# Fitting a nanobody to a DUF1653 protein from Hallerella

We start with a 126-residue nanobody, modelled against a DUF1653 domain-containing protein from Hallerella.

Here is the nanobody: QVQLQESGGGLVQAGGSLRLSCAASERLSNLYAMGWFRQGPGKEREFAAAIDLFLPRTYYADSVKGRFTISRDNDKNTVYLQMNSLKPDDTAVYYCAATKKYYLNPGGNEEIYDYWGQGTQVTVSS

And here is the target, possibly one domain of the full protein: MENNRSVQLHRIYRHFKGKYYATLALIVNAENDEPMELYKALYGEGKLYVRTVNNFLTEVDKIKYPTAKQFYRFEVVEDFEK

Predicted starting complex, target first:
């Protein structure tokens, strides 16, 4: 199933568990040519993470997390980017 | 803010060829996709071709597969649409479009494109 949402770089995203991240770059996994999203935690020591673009754009699994309020695992924060 | 300028349209006989150009006002590396859409007389605008500018992948509508080829020239900030074996049904205004957002599949959906050119007329006579 293809996700019709996009990755926007240099934006703040809210993860459905309540933490915030900044998107930094699109990169390529050299082993399989998959596009990956590099992002940074906006809490703690600012750890860097990667996920495939496909995974970054997925919906919350409502069976596993039935009380989650977000529909998507990562949602861009709109109010402060305009 | 991205300005797109199409060129290369005109009159051509059926079976002929034409190359459209779309020059962007920014480097192509600042964009994630560019595409071509077309609107024939009395029809809604439809997808023709797109190119993922981050990964080397191209997308085509079934109606143009094998006849149209999308390509890029990074030095000129330009994307091309080579149109071969043209038919009267290819008569349309062709629009160039671009986006700065990364989509896994940038073909087919007009709503993903934020920047649009003015269009160039292609007329294929029988």
């Amino acid at each position: 199933m293809e996700n019709n949402r996009s990755v926007q770089l240099h934006r703040i995203y809210r993860h459905f568990k309540g933490k915030y991240y900044a998107t930094l770059a699109l990169i390529v996994n050299a082993e399989n040519d998959e596009p990956m999203e590099l992002y940074k935690a906006l809490y703690g020591e600012g750890k860097l993470y990667v996920r495939t673009v496909n995974n970054f754009l997925t919906e919350v699994d409502k069976i596993k997390y039935p009380t989650a309020k977000q529909f998507y695992r990562f949602e861009v924060v709109e109010d402060f980017e305009k | 803010q991205v300005q797109l300028q199409e060129s290369g349209g005109g009159l051509v006989q059926a079976g002929g060829s034409l190359r459209l150009s779309c020059a962007a006002s920014e480097r192509l590396s600042n964009l994630y996709a560019m595409g071509w859409f077309r609107q024939g007389p009395g029809k809604e605008r439809e997808f023709a071709a797109a190119i993922d500018l981050f990964l080397p992948r191209t997308y085509y509508a079934d109606s143009v597969k094998g006849r149209f080829t999308i390509s890029r020239d990074n030095d000129k900030n330009t994307v091309y649409l080579q149109m071969n074996s043209l038919k009267p049904d290819d008569t349309a205004v062709y629009y160039c479009a671009a986006t700065k957002k990364y989509y896994l599949n940038p073909g087919g959906n007009e709503e993903i494109y934020d920047y649009w050119g003015q269009g160039t007329q292609v007329t294929v006579s029988s």

Every structure and binding outcome you'll meet comes from computation, not measurement. Residues are numbered sequentially along each chain, without an antibody numbering scheme.

So how does the binder sit? In CDR1, Y32 rests against target L9 and L26. In CDR2, F54 lies along the target strand L26, I27 and V28, while L55 meets target P35. In CDR3, K101 leans on target Q8, and Y102 makes a backbone-to-backbone hydrogen bond with target V7 while contacting L26, P35 and V53. Binder Y103 covers target N4, R5 and S6, and binder L104 reaches a target helix at V53 and N54.

We compare each mutant with the best design so far, which we'll call the parent.

## 1. Y32F

Y32F in the binder is predicted to strengthen binding to the target. This CDR1 ring sits against target L9 and L26 both before and after, so all we remove is a hydroxyl. Two greasy leucines plausibly prefer the less polar partner. We keep the mutation, and this mutant becomes the parent.

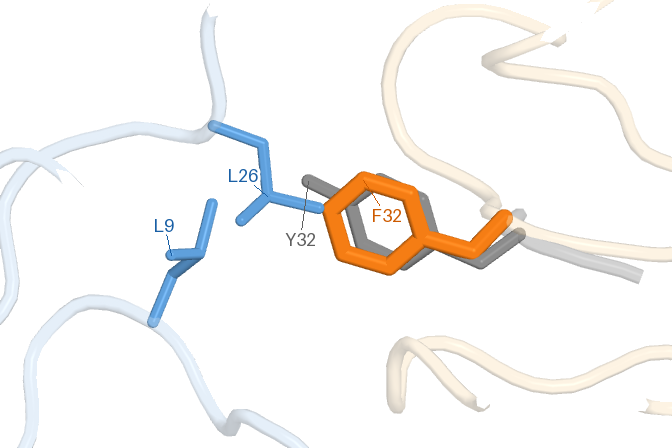
Y32F beside target L9 and L26, with the old side chain in gray, the new one in orange and target residues in blue. These views use one predicted model apiece and draw its polar contacts as dashes; the text goes by what most predictions agree on, which may be fewer bonds.

## 2. E111D

With E111D, the prediction is a binder about on par with the parent. The CDR3 glutamate only grazes target N4, and the shorter aspartate keeps the charge but has no lasting contact. There was apparently little to lose, and we stay with E111.

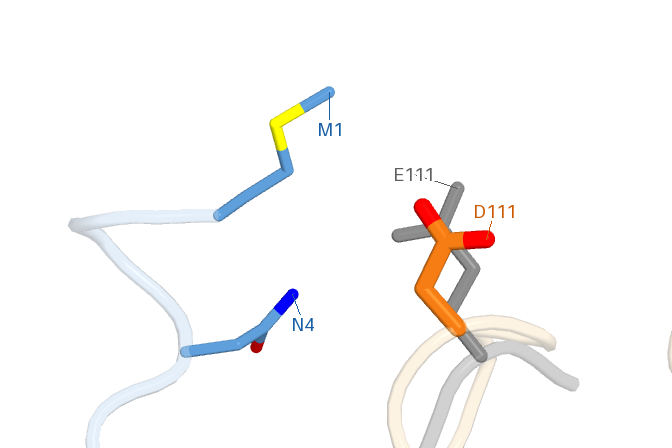
E111D shown with target M1 and N4.

## 3. Y102H

Given Y102H, the model would expect greatly diminished binding. The parent's tyrosine links the target backbone at V7 to the nonpolar patch of L26, P35 and V53. The mutant cannot be placed reliably, so we have no new contacts to read. Histidine offers the same backbone atoms, which suggests that the trouble is its smaller, more polar ring.

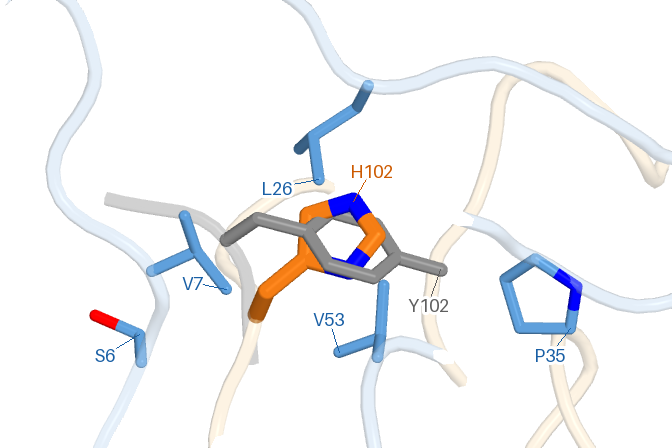
Y102H among target S6, V7, L26, P35 and V53.

## 4. F54Y+Y102E+L104I

What happens to predicted binding with F54Y+Y102E+L104I is that it drops sharply, leaving no trustworthy pose. We have added a hydroxyl beside the target's L26 to V28 strand, brought a charge to the patch under binder Y102, and shifted a side-chain branch beside target V53 and N54. The charge is a reasonable suspect, but this mutant cannot separate the three.

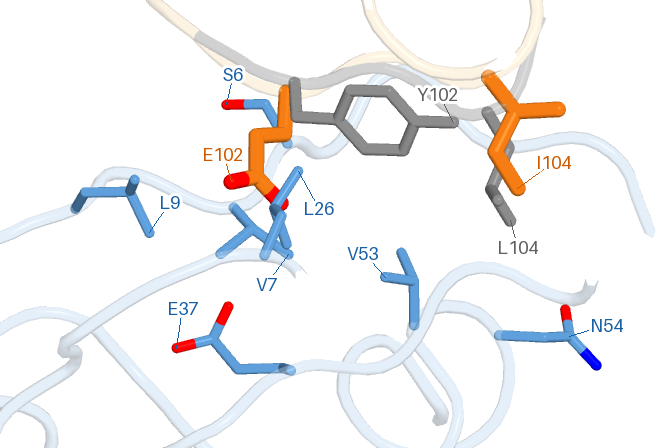
L104I and Y102E laid onto the parent's pose, near target V7, L26, E37, V53 and N54.

## 5. K101D

K101D in CDR3 weakens modelled binding to the target. Lysine lays its long side chain against target Q8, whereas aspartate only brushes S6, V7 and Q8. Lost reach may be the reason, although we have also reversed the charge. We keep the lysine.

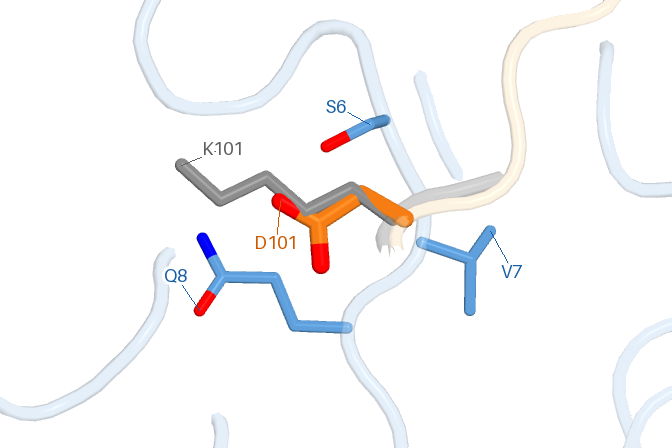
K101D alongside target S6, V7 and Q8.

## 6. Y102Q

For Y102Q, the predicted outcome is a much looser binder than the parent. The tyrosine's contacts with target V7, L26, P35 and V53 give way to an arrangement too uncertain to interpret. Glutamine is neutral, so avoiding a charge is not enough here. The patch seems to call for a broad, largely nonpolar face.

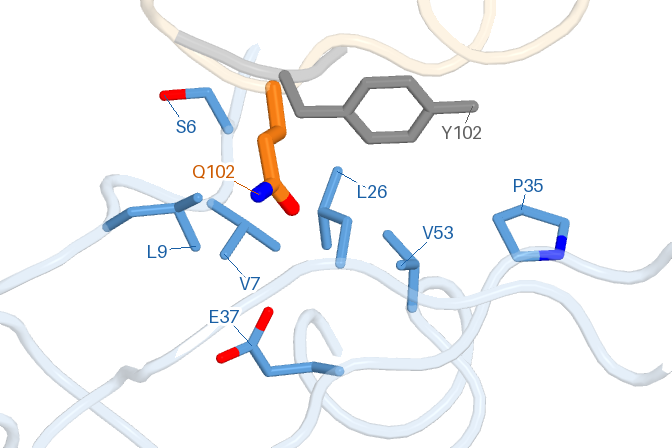
Y102Q superimposed on the parent's pose, with target V7, L26, P35 and V53 among its surroundings.

## 7. I112K

Given I112K, we would expect improved binding, according to the model. This CDR3 position is at the rim, where isoleucine skims target N4 and lysine skims both N3 and N4. Such light contacts hardly explain the gain. Lysine may be more comfortable in water, or may suit the acidic target E2, though no salt bridge appears. We carry K112 forward in the new parent.

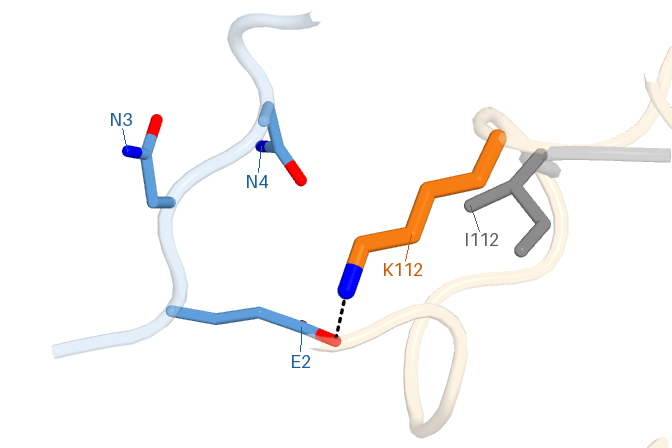
I112K with target E2, N3 and N4.

## 8. F32L+K101T+Y102M

With F32L+K101T+Y102M, computed binding goes down a long way, and the binder finds no dependable placement. Both rings that met target L26 have become aliphatic chains, and the residue beside target Q8 is shorter. Losing binder Y102 fits what we have seen already, but we cannot assign the loss to methionine alone.

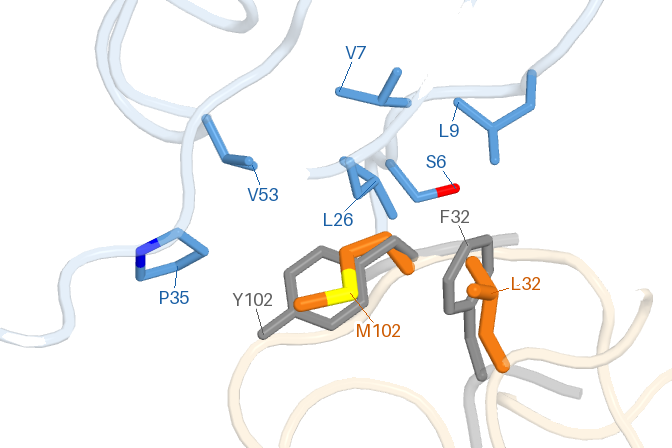
Y102M and F32L amid target V7, L9, L26, P35 and V53.

## 9. G108E

Putting G108E into the binder is predicted to weaken binding. Neither residue holds a contact with the target, so the contacts give us no explanation. Glycine may allow a CDR3 bend that glutamate resists, or the new charge may be unwelcome near target E2. The parent stands.

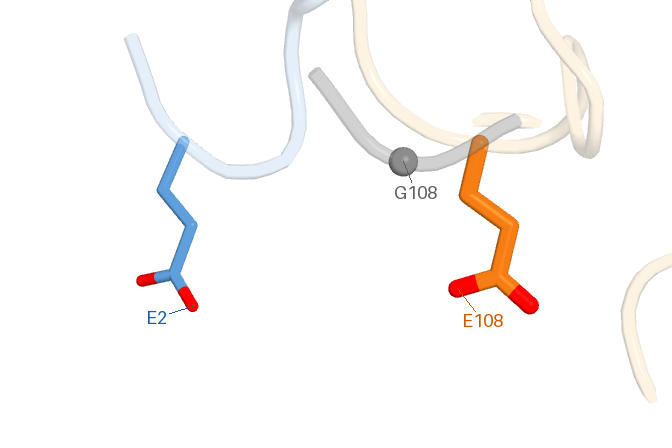
G108E shown relative to target E2.

## 10. L55D+R57P+Y102L

L55D+R57P+Y102L comes out far looser than the parent in the prediction, with no convincing pose. In the parent, L55 now rests on target V28 as well as P35, and R57 lightly touches target D33 and P35. We have put an acid on a nonpolar spot, constrained the CDR2 backbone with proline, and removed the Y102 ring from its patch. Any of these could contribute.

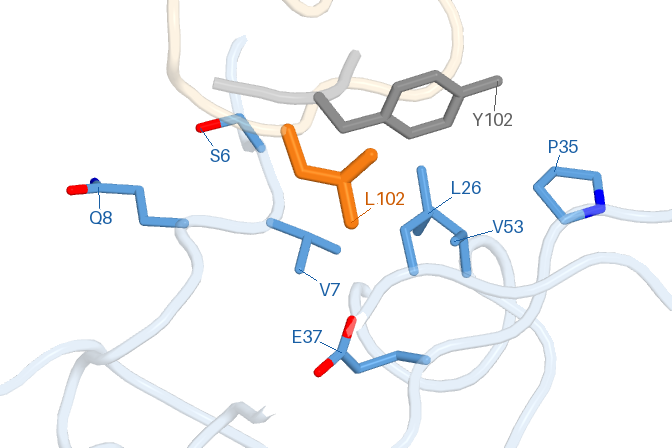
Y102L overlaid on the parent's pose, near target V7, L26, P35 and V53.

## 11. L55F

Given L55F, the model expects binding to be much diminished. Phenylalanine keeps leucine's contacts with target V28 and P35, and extends to D33 and E34. Notice that touching more residues need not help. The added neighbours are both acidic, and a bulky ring may crowd them or screen them from water. We keep L55.

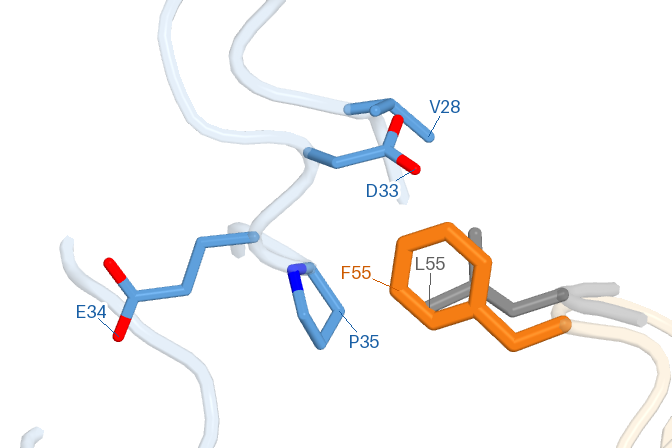
L55F against target V28, D33, E34 and P35.

## 12. G107N

What happens with G107N is that predicted binding goes down. This CDR3 position has no persistent target contact before or after, so the cause is not visible at the interface. As with its neighbour G108, the loop may depend on glycine's backbone freedom, and we leave the glycine in place.

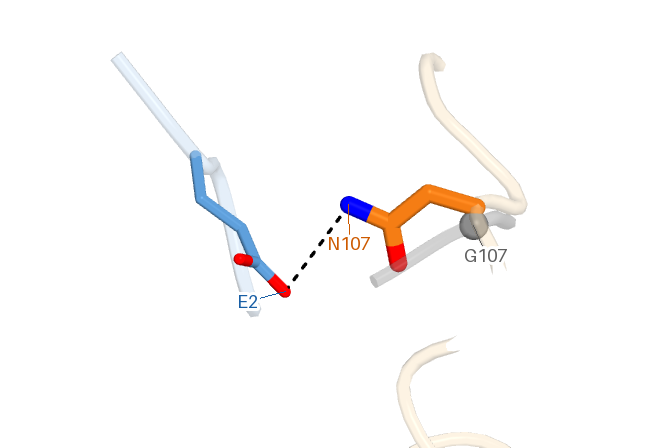
G107N shown with target E2.

## 13. L55I

L55I in the binder leaves predicted binding about as it is. Isoleucine has leucine's size and meets the same target residues, V28 and P35. Set beside the phenylalanine mutant, this suggests that the site tolerates different branching more readily than extra bulk. The parent retains leucine.

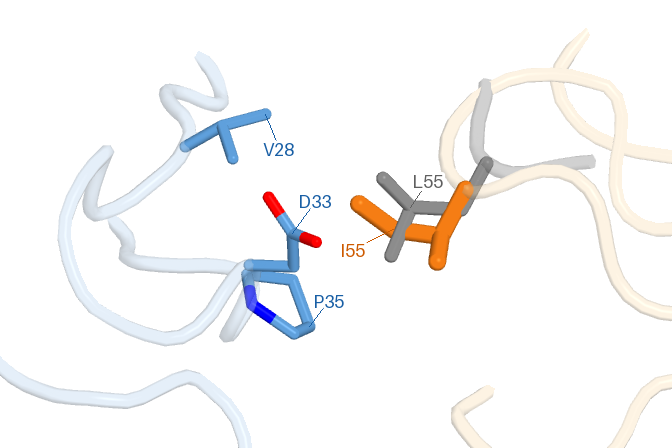
L55I beside target V28, D33 and P35.

## 14. Y103L+G107A+N109I

For Y103L+G107A+N109I, the computed verdict is a far looser binder than the parent. Where Y103 covered target N4, R5 and S6, leucine only grazes the last two. Binder position 109 loses its faint touch on target N4, and position 107 stays out of contact. Binder L104 gains a contact with target L57, evidently without compensating. Both the lost ring and the lost glycine could matter.

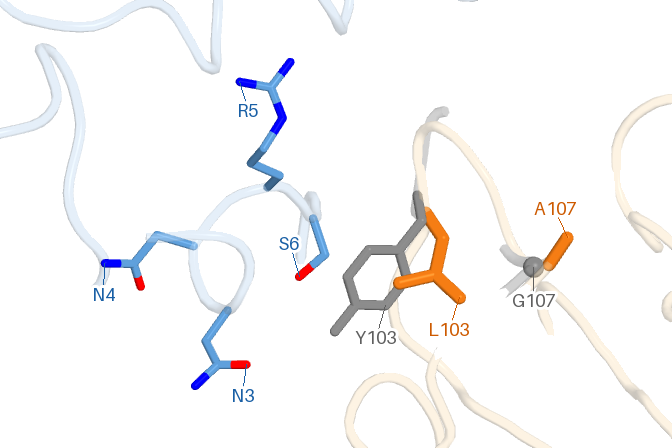
Y103L and G107A with target N3, N4, R5 and S6.

## 15. L104F

Given L104F, the expectation is sharply diminished binding. Leucine fits against both V53 and N54 on the target helix, but phenylalanine keeps only N54. The larger side chain has lost its nonpolar partner, perhaps because a flat ring cannot settle where a branched chain does. We stay with L104.

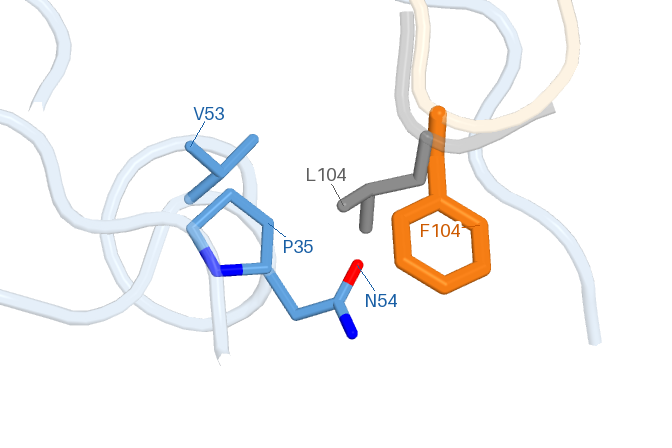
L104F near target P35, V53 and N54.

## 16. R57K+K101E+G107D

What R57K+K101E+G107D does to predicted binding is send it steeply down. Binder position 57 gives up its light touch on target D33 and P35, and position 107 remains out of contact. Yet E101 keeps target Q8 and adds a hydrogen bond to S6, while binder F54 gains target P35. So the contacts explain this poorly. Charge reversal at 101 and glycine loss at 107 both echo earlier setbacks, but neither is isolated here.

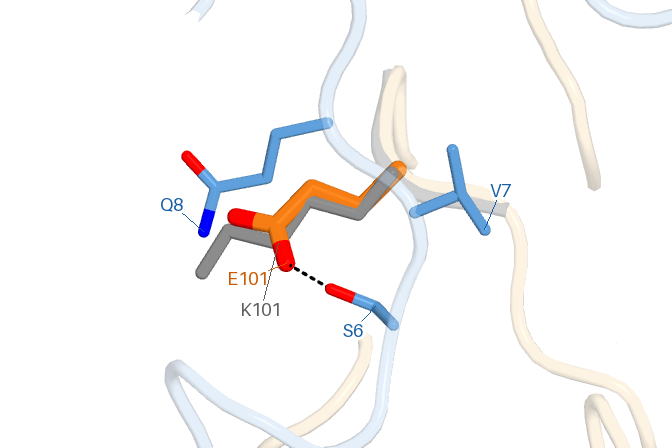
K101E next to target S6, V7 and Q8.

## 17. F32L+P56D+R57K

F32L+P56D+R57K in the binder is predicted to strengthen binding. L32 keeps target L26 but lets go of L9. In CDR2, position 56 has no stable contact either way, and K57 loses arginine's glancing contact with target D33 and P35.

These contacts don't account for the gain; replacing proline might let CDR2 settle differently. F32L and R57K each appeared in an unfavourable combination earlier, which shows why we cannot judge a mutation by its group. All three go forward in the new parent.

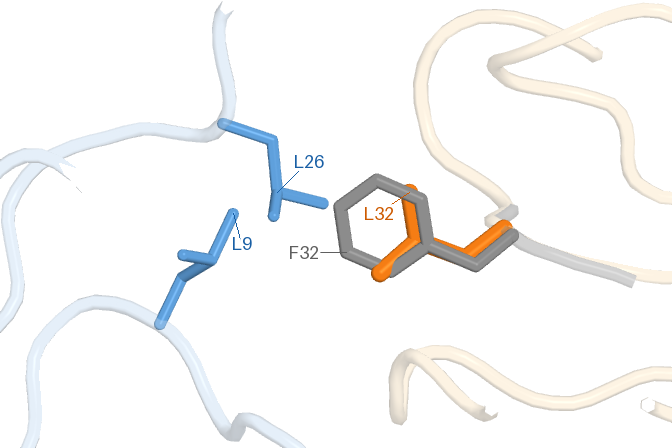
F32L beside target L9 and L26.

## 18. Y103M

With Y103M, the binder is predicted to be looser than the parent. The tyrosine in this parent lies against target R5 and S6, and methionine makes only slight contact with them. Leucine showed the same retreat, suggesting that a broad ring covers this target loop better than an aliphatic chain. We keep Y103.

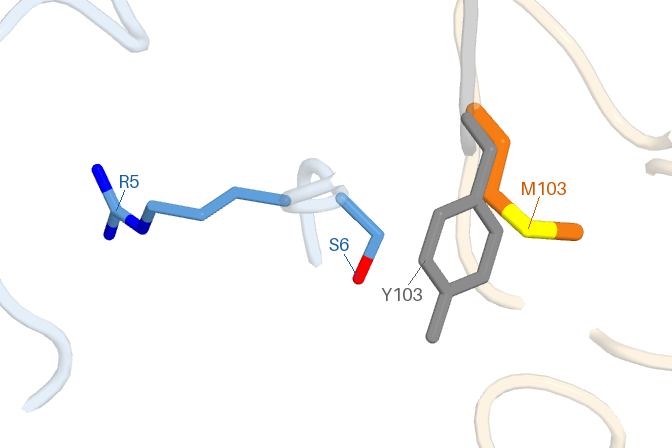
Y103M alongside target R5 and S6.

## 19. L104E

Given L104E, the model would expect diminished binding. Glutamate retains leucine's contacts with target V53 and N54 and adds a hydrogen bond to target N3. That bond may not repay the cost of drawing a charge out of water and setting it beside a valine. Together with L104F, this suggests that both shape and nonpolar character matter, and leucine stays.

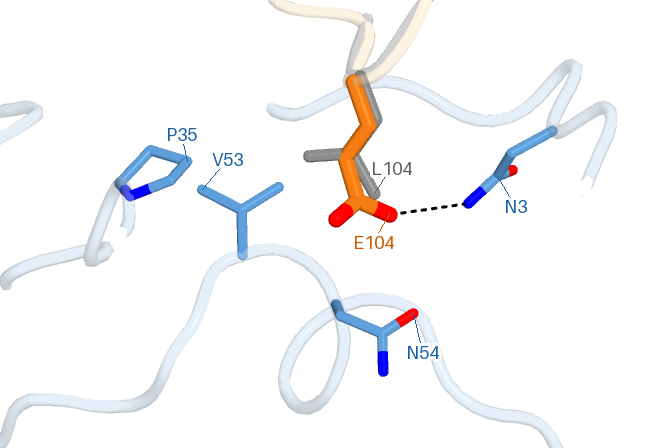
L104E among target N3, P35, V53 and N54.

## What this target wants from a binder

Our best design is mutant 17, which differs from the start by Y32L+P56D+R57K+I112K, with position 32 passing through phenylalanine on the way. Its predicted binding is far better than the starting design's, and its interface is modelled with confidence.

Here is its sequence: QVQLQESGGGLVQAGGSLRLSCAASERLSNLLAMGWFRQGPGKEREFAAAIDLFLDKTYYADSVKGRFTISRDNDKNTVYLQMNSLKPDDTAVYYCAATKKYYLNPGGNEEKYDYWGQGTQVTVSS

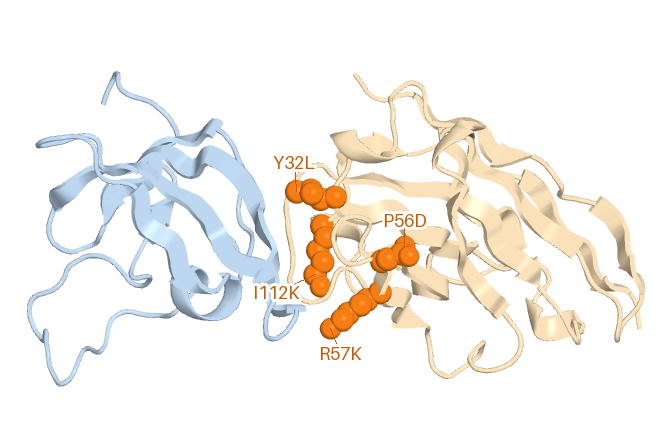
The whole final complex, with the target in pale blue, the binder in pale orange and side chains that differ from the start as orange spheres.

The predictions favor an interface carried by binder residues 101 to 104. Above all, they favor tyrosine at 102, with its backbone bonded to target V7 and its side chain against L26, P35 and V53. Around it they favor lysine at 101 beside target Q8, tyrosine at 103 over target R5 and S6, and leucine at 104 on the target helix.

Nonpolar side chains from the other loops complete the site. Binder position 32 offers phenylalanine or, in the final combination, leucine to target L26. Binder F54 spans target L26 to V28 and P35, though it was never changed alone, and position 55 suits leucine or isoleucine. There is room for change at the margins, with lysine at 112 and, as part of a combination, D56 and K57.

As for what to avoid, the predictions argue against replacing either tyrosine at 102 or 103, putting a bulky ring at 55 or 104, or bringing an acid to 101 or 104, even when it makes a hydrogen bond. They also favor leaving the binder's glycines at 107 and 108 alone, although neither holds on to the target.